# Editing a nanobody against a Pseudomonas Arm DNA-binding domain

The target is an Arm DNA-binding domain-containing protein from Pseudomonas, and the sequence used here may be just one domain of it. The binder is a 124-residue nanobody.

Target sequence: MPKLTAKLIENLKDYGKYDDGDGLRLVIRKSGKAWVLRYQLAGKRKEIGLGPYPHYGLKEARSRADTHRALIREGIDPLTESPLVF

Starting nanobody: QVQLVESGGGSVQAGGSLRLSCAASGSSIGTYALAWFRQAPGKGREGVAVIALRTYYADAVKGRFTISQDNAKNTLYLQMNSLKPEDTAMYYCAALPLSSVRSLRIKASDFDYWGQGTQVTVSS

The predicted pose of the binder on its target:
């Protein structure tokens, strides 16, 4: 289960999808670099964007992924749930 | 631990604009849920906008206010357009570690870290 490092990411040149584990990946396209989280809920495979790199570095992307995973474990789908604030 | 300092408050006529800033130190804001709250004199504190997993706005400010963050500058912003006298309040920024977020429902009582506030006054 290879994980990314900040040094590895700095040296990535080629377009592609680079896994950090447990569904977190960095996607590099000519338009830019972005974090995504792939997950499964109710038997369906889903993907949610976690924001652009380097705006969110590896530490920040992992934190955002962990929060999403905690919600998914409770059966809450971060893509479809209507949030209530306040 | 994160320390938060608001700035950018002031007096403006109705219809005007202000941009509030919340400078953070001690930790990267990219690992926090971030919010603006406000409290008018003699009233309770109410939520204005939140950046957590997604961005949320109170109904009273939708379409007029924009919350944003610049992780490189470690700063949270609130752009306030089309200001109304009802927006007069002390505005506070607040932060909660993302590791502590338990639901998509986020309340003032959930936030661990608060700034000292910046006053916004909107006159007719």
């Amino acid at each position: 289960m290879p994980k990314l490092t900040a040094k590895l990411i700095e040296n990535l040149k080629d377009y592609g999808k680079y896994d950090d584990g447990d569904g977190l990946r960095l996607v590099i396209r000519k338009s830019g670099k972005a974090w995504v989280l792939r997950y499964q809920l109710a038997g369906k495979r889903k993907e949610i964007g976690l924001g652009p790199y380097p705006h969110y570095g590896l530490k920040e992307a992992r934190s955002r992924a962990d929060t999403h995973r905690a919600l998914i474990r409770e059966g809450i789908d971060p893509l479809t749930e209507s949030p209530l604030v306040f | 631990q994160v320390q938060l300092v608001e700035s950018g408050g002031g007096s403006v006529q109705a219809g005007g604009s202000l941009r509030l800033s919340c400078a953070a130190s001690g930790s990267s804001i990219g690992t926090y849920a971030l919010a603006w709250f406000r409290q008018a004199p003699g009233k309770g504190r109410e939520g204005v906008a939140v950046i957590a997993l997604r961005t949320y706005y109170a109904d009273a400010v939708k379409g007029r206010f924009t919350i944003s963050q610049d992780n490189a500058k470690n700063t949270l912003y609130l752009q306030m357009n089309s200001l109304k006298p009802e927006d007069t309040a002390m505005y506070y920024c607040a932060a909660l570690p993302l590791s502590s977020v338990r639901s998509l429902r986020i309340k003032a009582s959930d936030f661990d870290y608060w700034g000292q506030g910046t006053q916004v006054t909107v006159s007719s």

The site combines a helical surface, running from the target's Glu60 to Glu74, with the loop residues His55 and Tyr56 and a tail stretching from Ile76 to Phe86. Numbering is sequential along each chain and follows no antibody scheme.

All structures and binding changes here come from a model's predictions for each variant, and none is measured. Each step edits the incumbent, the best design so far, and is compared with it. The first incumbent is the starting nanobody, which the model cannot place on the target with confidence.

## The three CDR loops

Step 1 is Leu104→Phe in the binder's CDR3, and according to the structural model it decreases binding. The edit trades a branched hydrophobic side chain for a larger aromatic one. Neither version docks reliably, so there are no contacts to explain the drop, and Leu104 stays.

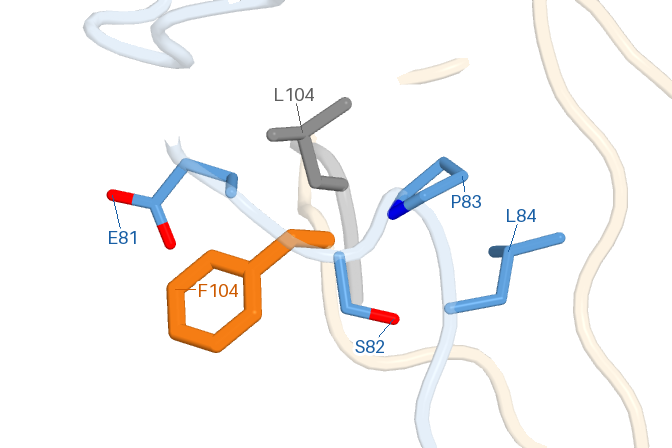
Leu104→Phe near the target's Glu81, Ser82, Pro83 and Leu84, with the old binder laid onto the new pose; close-ups show the old side chain in gray, the new one in orange and target residues in blue. Here and below, any dashes link polar atoms that lie close in one sampled model; the text follows the consensus of the predictions, so the two can differ.

Step 2 is Gly30→Ser in CDR1, which for this binder is predicted to hinder binding. Serine adds a hydroxyl and restricts the backbone more than glycine does, but the placement is too uncertain to say whether either matters. The edit is dropped.

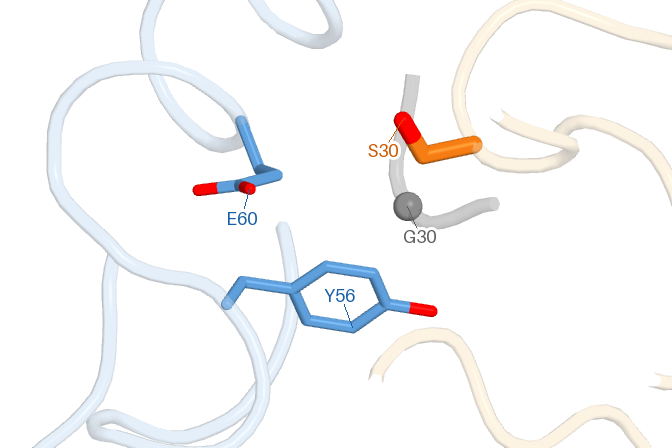
Gly30→Ser, shown with the target's Tyr56 and Glu60.

Step 3 applies Leu53→Tyr to CDR2, and binding is expected to go down. The position gains a ring with a polar tip, yet the nanobody still finds no dependable position on the target. The cause stays open, and the incumbent keeps its leucine.

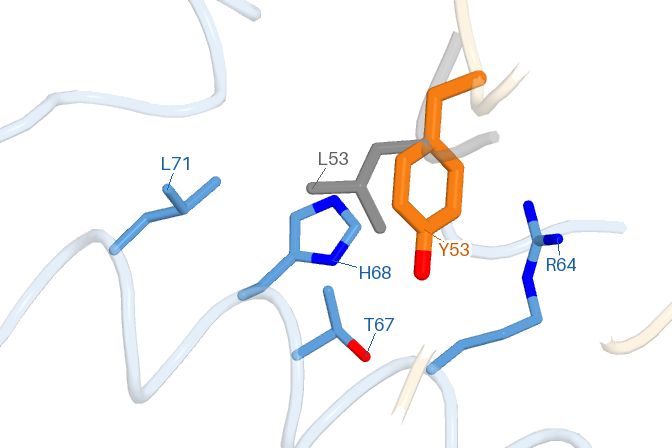
Leu53→Tyr, shown with the target's Arg64, Thr67, His68 and Leu71.

Step 4 is Arg105→Ser in CDR3, which according to the prediction makes the binder worse at holding the target. A long, positively charged side chain gives way to a short neutral one. With both complexes uncertain, no particular contact can be blamed, and Arg105 is retained.

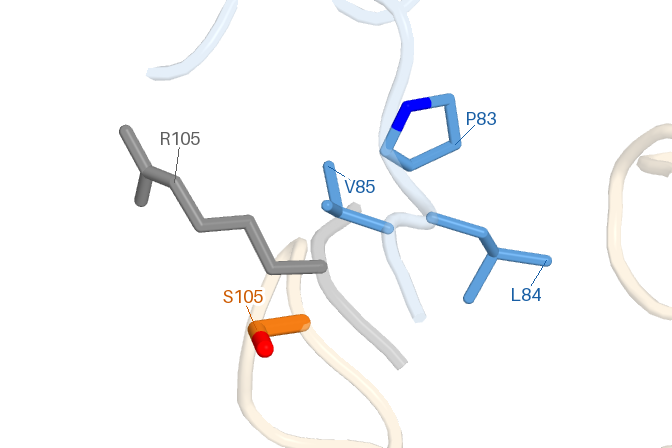
Arg105→Ser, shown with the target's Pro83, Leu84 and Val85.

Step 5 is Tyr56→Trp in the binder's CDR2, and its modelled interface is likely far better than the incumbent's. A confident pose appears, with Trp56 lying against the target's Pro83 and Val85. Tryptophan offers a broader nonpolar face than tyrosine, which plausibly suits these hydrophobic tail residues and helps settle the whole nanobody. This variant becomes the incumbent.

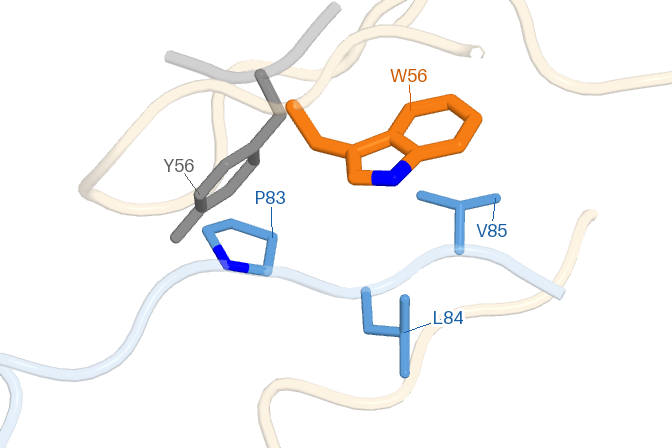
Tyr56→Trp, shown with the target's Pro83, Leu84 and Val85.

## Along the tail and out to CDR1

Step 6 combines Ser103→Trp and Ile106→Leu in CDR3, and the structural model says the pair greatly decreases binding. In the incumbent, Ser103 only grazes the target's Leu71 and Ile76. The binder's Ile106 rests on the target's Val85 and forms backbone-to-backbone hydrogen bonds with its Leu84 and Phe86. The variant has no reliable placement. Tryptophan may be too bulky for the serine's spot, though this step cannot separate the two edits, and neither is kept.

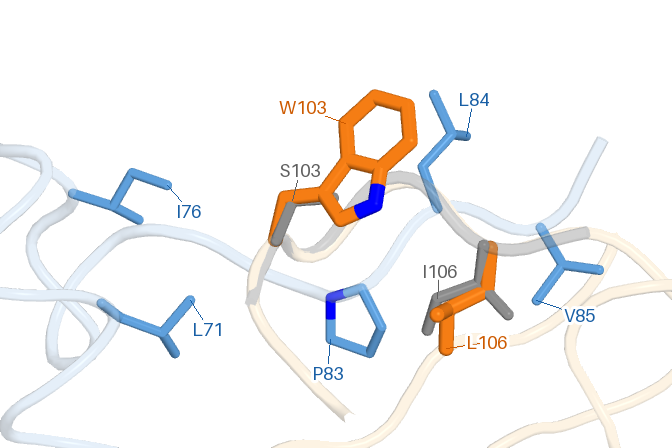
Ile106→Leu and Ser103→Trp, shown with the target's Leu71, Ile76, Pro83, Leu84 and Val85.

Step 7 pairs Thr55→Glu in CDR2 with Ile106→Leu, a combination predicted to be roughly binding-neutral. Like threonine, Glu55 merely brushes the target's Pro83. Leu106 keeps both backbone partners but no longer rests on the target's Val85, which the binder's Phe37 now contacts. The binder's Ala52 and Trp56 add packing on the tail, while its framework Asn71 loses a hydrogen bond to the target's His55.

These shifts may offset one another. Leu106 appears tolerable here, which casts more suspicion on Trp103 in step 6. The incumbent is unchanged.

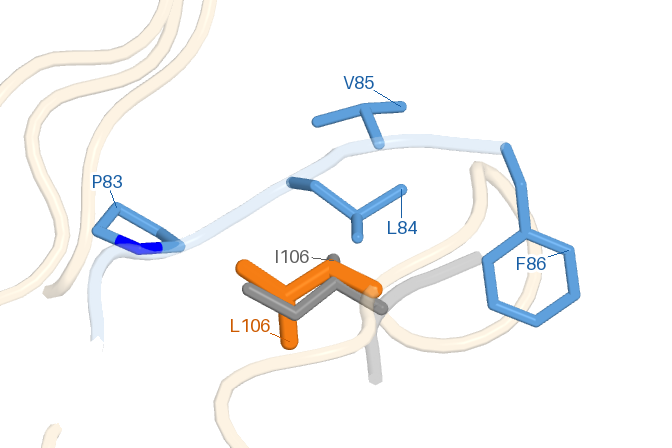
Ile106→Leu, shown with the target's Pro83, Leu84, Val85 and Phe86.

Step 8 applies Ser28→Asp in CDR1 and Thr55→Ser in CDR2, and binding is expected to fall sharply. Ser28 hydrogen-bonds to the target's Glu60, while Thr55 has only its faint contact with the tail. After the edits, the docking becomes uncertain. Aspartate would set one negative charge beside another, a plausible cause, although Ser55 may contribute. Both edits are discarded.

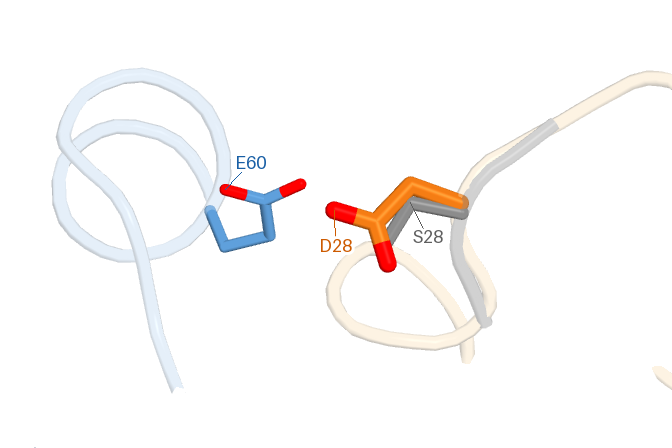
Ser28→Asp beside the target's Glu60, with the variant laid onto the earlier design's pose.

Step 9 is Ala52→Tyr in CDR2, which according to the prediction makes the binder much worse at holding the target. Alanine just reaches the target's Pro83, and with tyrosine the model no longer settles on a complex. The long, rigid ring and its hydroxyl may not fit the available space. Ala52 stays.

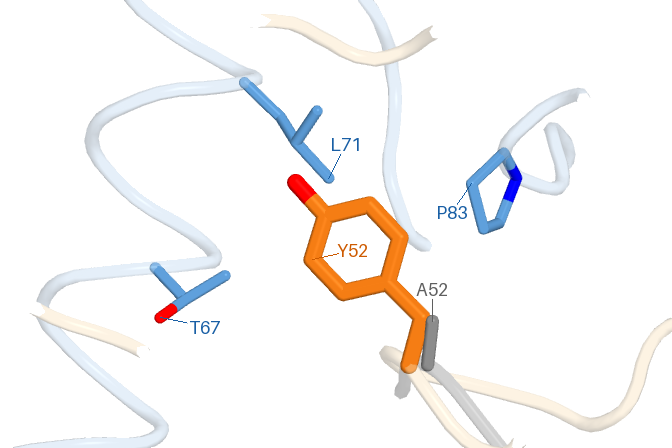
Ala52→Tyr, shown with the target's Thr67, Leu71 and Pro83.

## The helical surface and the end of the tail

Step 10 combines Leu98→Ile and Val101→Leu in CDR3, giving a modelled interface that is likely far worse than the incumbent's. Leu98 lies against the target's Arg64 and Thr67, whereas Ile98 lies against Ser63 and Thr67. The backbone hydrogen bond to Thr67 survives, and position 101 contacts that threonine in both versions. Elsewhere, the binder's Asn71 loses a hydrogen bond to the target's His55.

Changed branching may shift the loop on the helix, but such modest contact differences do not account for so large a drop. The pair is set aside.

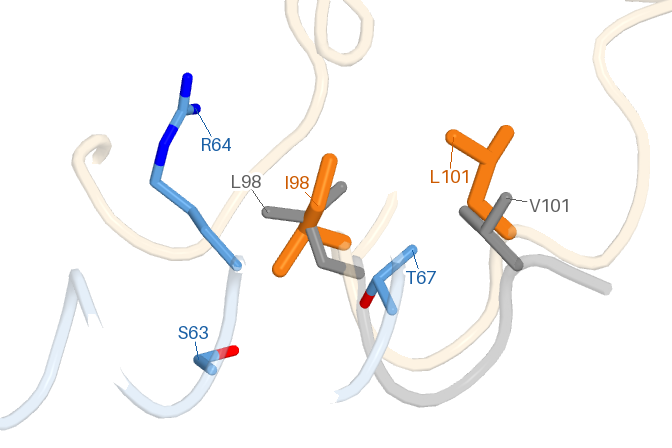
Leu98→Ile and Val101→Leu, shown with the target's Ser63, Arg64 and Thr67.

Step 11 brings Thr55→His in CDR2 and Ser103→Gly in CDR3, which according to the structural model strongly decrease binding. The original residues have only glancing contacts, Thr55 with the target's Pro83 and Ser103 with its Leu71 and Ile76, yet the variant cannot be placed confidently. Glycine could loosen CDR3, or histidine could crowd CDR2, but the contacts do not decide the matter. Neither edit goes forward.

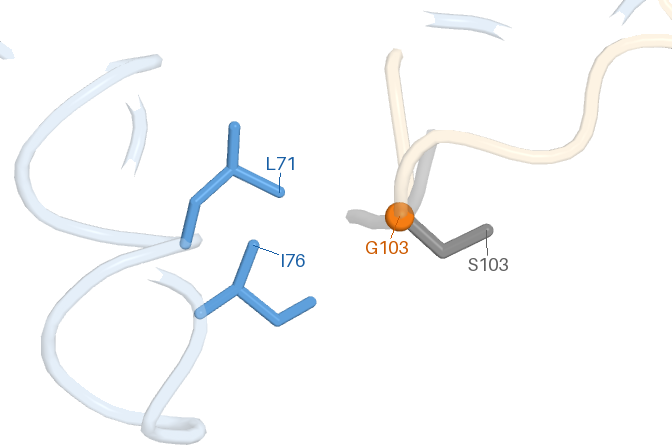
Ser103→Gly, shown with the target's Leu71 and Ile76.

Step 12 is Leu53→Ser in CDR2 with Ser103→Asp in CDR3, and for this binder the pair is predicted to hinder binding severely. Leu53 covers the target's Thr67 and His68, and the variant has no trustworthy pose. Serine would give up much of that cover, while aspartate would bring a charge near the target's nonpolar Leu71 and Ile76. Either could be costly, and the incumbent stands.

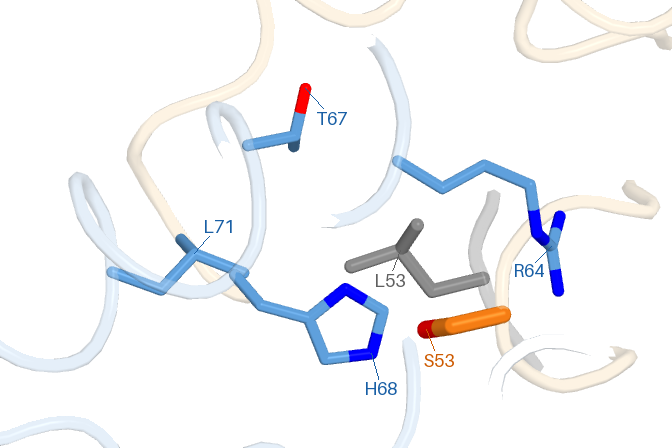
Leu53→Ser near the target's Arg64, Thr67, His68 and Leu71, with the variant laid onto the earlier design's pose.

Step 13 applies Lys107→Leu to CDR3, and binding is expected to go down steeply. Lysine makes only slight contact with the target's Phe86, yet replacing it leaves the complex unresolved. That contact hardly explains the result. Lysine's charge or its preference for solvent may matter at the tail's end, and it is kept.

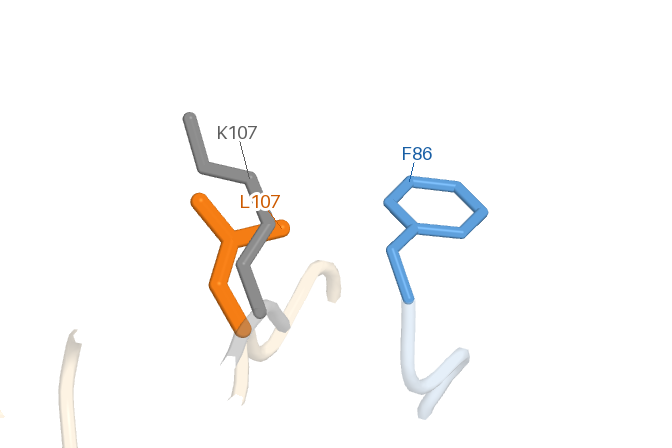
Lys107→Leu, shown with the target's Phe86.

## Across helix and tail

Step 14 combines Ala52→Leu in CDR2 with Leu104→Phe in CDR3, which according to the prediction make the binder better at holding the target. Leu52 turns alanine's light touch on the target's Pro83 into real packing, perhaps because it is shorter and more adaptable than the tyrosine of step 9. Phe104 keeps leucine's contacts with the target's Leu71, Glu81 and Ser82, and its backbone pairing with Leu84, while also reaching Ile76, Pro78 and Pro83.

Nearby, the binder's Phe37 and Trp56 gain contacts with the target's Val85 and Leu84, respectively. The binder's Arg54 moves a hydrogen bond from the backbone of the target's Leu79 to that of Glu81.

Both edits enter the incumbent, and neither can take sole credit. Phe104 alone lowered predicted binding in step 1, so any benefit from it seems to depend on a background containing Trp56, Leu52 or both.

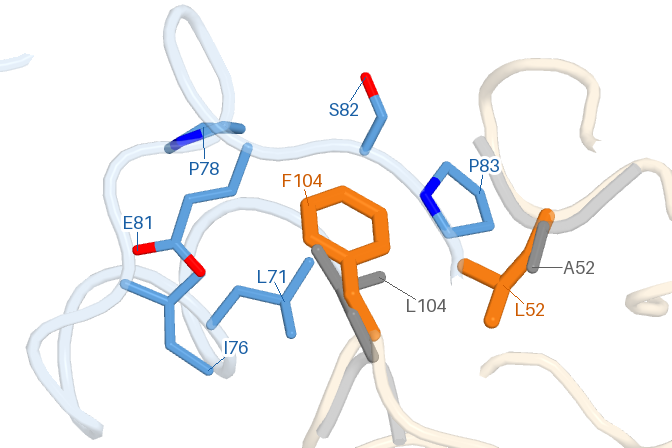
Leu104→Phe and Ala52→Leu, shown with the target's Leu71, Ile76, Pro78, Glu81, Ser82 and Pro83.

Step 15 is Leu53→Phe in CDR2, and its modelled interface is likely better than the incumbent's. The ring retains leucine's contacts with the target's Thr67 and His68 and extends to Arg64. The binder's Arg54 regains its bond to the target's Leu79 backbone, and its Arg102 meets the target's Ala70. The binder's Thr31 and Phe37 lose contact with the target's Lys59 and Val85, respectively.

A flat ring plausibly covers this helical patch more fully. Tyrosine fared differently in step 3, but it carried a hydroxyl and sat in a binder with no settled pose. Phe53 is carried forward.

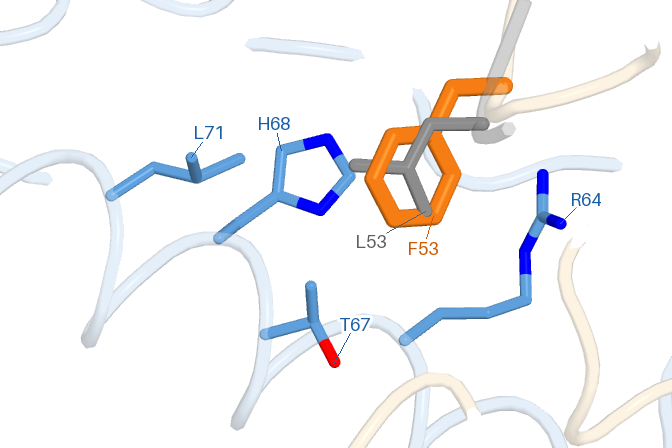
Leu53→Phe, shown with the target's Arg64, Thr67, His68 and Leu71.

Step 16 pairs Gly30→Arg in CDR1 with Ile106→Phe in CDR3, and the structural model gives a large decrease in binding. Gly30 skims the target's Tyr56, Glu60 and Arg64, while Ile106 holds the tail through its backbone bonds and its contact with the target's Val85. The variant loses its confident placement. Arginine may crowd the helix, or phenylalanine may disturb the backbone pairing. Both are dropped.

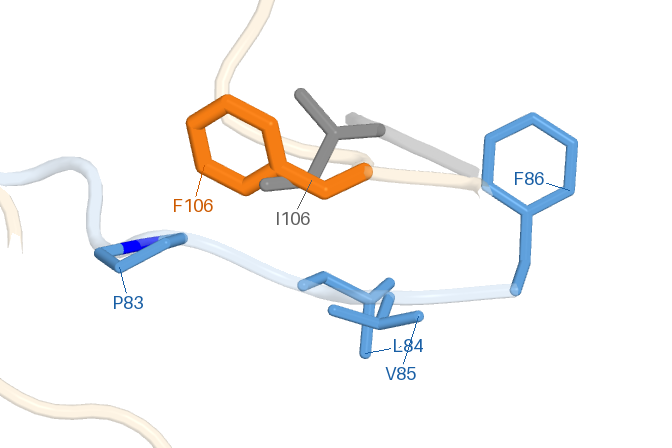
Ile106→Phe near the target's Pro83, Leu84, Val85 and Phe86, with the variant laid onto the earlier design's pose.

Step 17 is Phe53→Leu with Phe104→Leu, which for this binder is predicted to hinder binding. Leu53 keeps the target's His68 but lets go of Arg64 and Thr67. Leu104 no longer reaches the target's Pro78 and Pro83, although its backbone pairing survives. The shrinking coverage fits the idea that the rings fill these surfaces better, without isolating either one's share. Both phenylalanines stay.

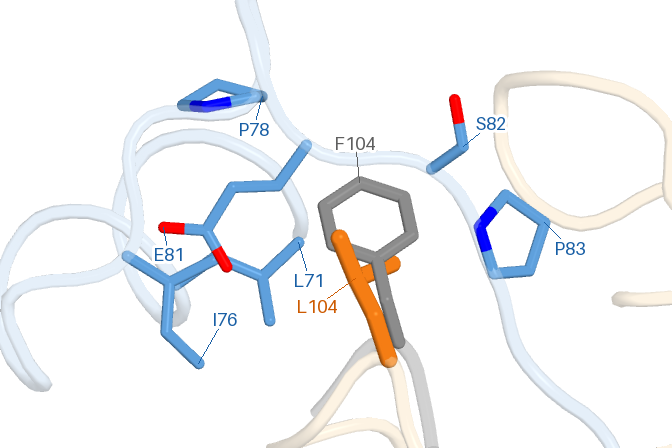
Phe104→Leu, shown with the target's Leu71, Ile76, Pro78, Glu81, Ser82 and Pro83.

Step 18 applies Phe104→Leu and Arg105→Pro to CDR3, and binding is expected to go down. Leu104 loses contact with the target's Glu81 and Ser82, along with the backbone bond to Leu84. Pro105 sits against the target's Leu84 and Val85, where arginine lay on Phe86. The binder's Phe37 and Val50 find new tail contacts, but Val50 leaves the target's Val85, and the binder's Arg54 loses its bonds to the target's Pro78 and Glu81 backbones.

Since Leu104 keeps the pairing in other variants, proline's constrained backbone may be what shifts the tail. Neither edit is kept.

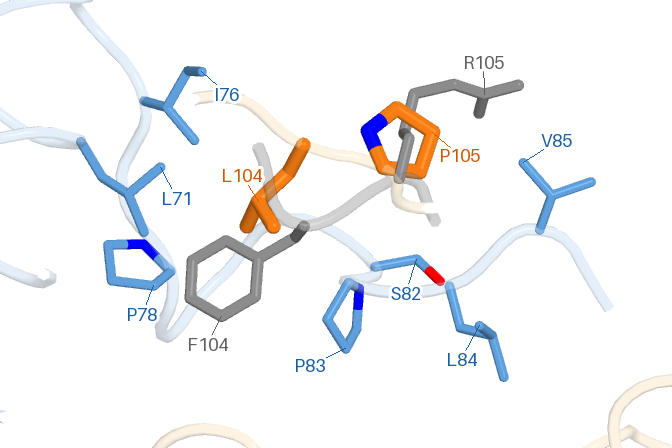
Phe104→Leu and Arg105→Pro, shown with the target's Leu71, Ile76, Pro78, Ser82, Pro83, Leu84 and Val85.

## The whole interface

The best design is the one from step 15, carrying Ala52→Leu, Leu53→Phe, Tyr56→Trp and Leu104→Phe. Its modelled interface is confident, and its predicted binding is far better than the starting nanobody's.

Final nanobody: QVQLVESGGGSVQAGGSLRLSCAASGSSIGTYALAWFRQAPGKGREGVAVILFRTWYADAVKGRFTISQDNAKNTLYLQMNSLKPEDTAMYYCAALPLSSVRSFRIKASDFDYWGQGTQVTVSS

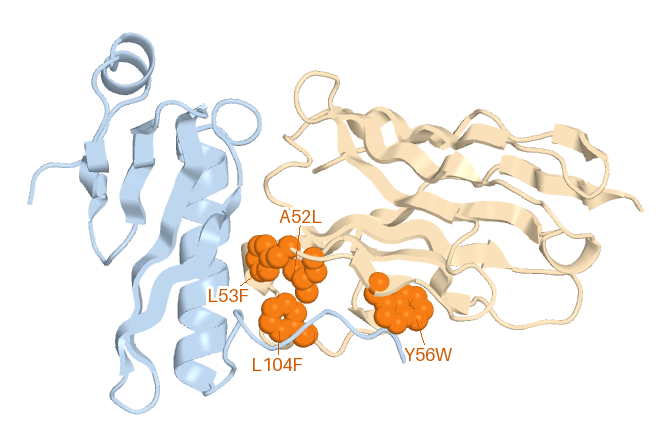
The whole final complex, with the target in pale blue, the binder in pale orange and the side chains that differ from the start as orange spheres.

## What this target wants from a binder

The predictions favor a binder that grips the tail and the helical surface together. On the tail, they favor a broad aromatic side chain at binder position 56, where tryptophan covers the target's Pro83, Leu84 and Val85. Leucine at 52 and phenylalanine at 104 are favored as a pair, with the ring spanning the target's Leu71, Ile76 and Pro78 and its Glu81 to Pro83 stretch. The backbones of binder residues 104 and 106 pair with the tail, where isoleucine or leucine suits 106, and the binder's Arg54 supplies further hydrogen bonds to the tail's backbone.

On the helical surface, the predictions favor phenylalanine at binder position 53, over the target's Arg64, Thr67 and His68, with the binder's original Leu98 and Val101 alongside. A neutral hydrogen-bond donor, the binder's Ser28, suits the target's Glu60, and framework Asn71 holds the target's His55.

They disfavor tyrosine at binder position 52 and leucine at 107. With less certainty, because the evidence comes from paired edits or undocked designs, they also argue against a negative charge at 28, replacing Gly30 or Ser103, serine at 53, proline at 105 and an aromatic ring at 106.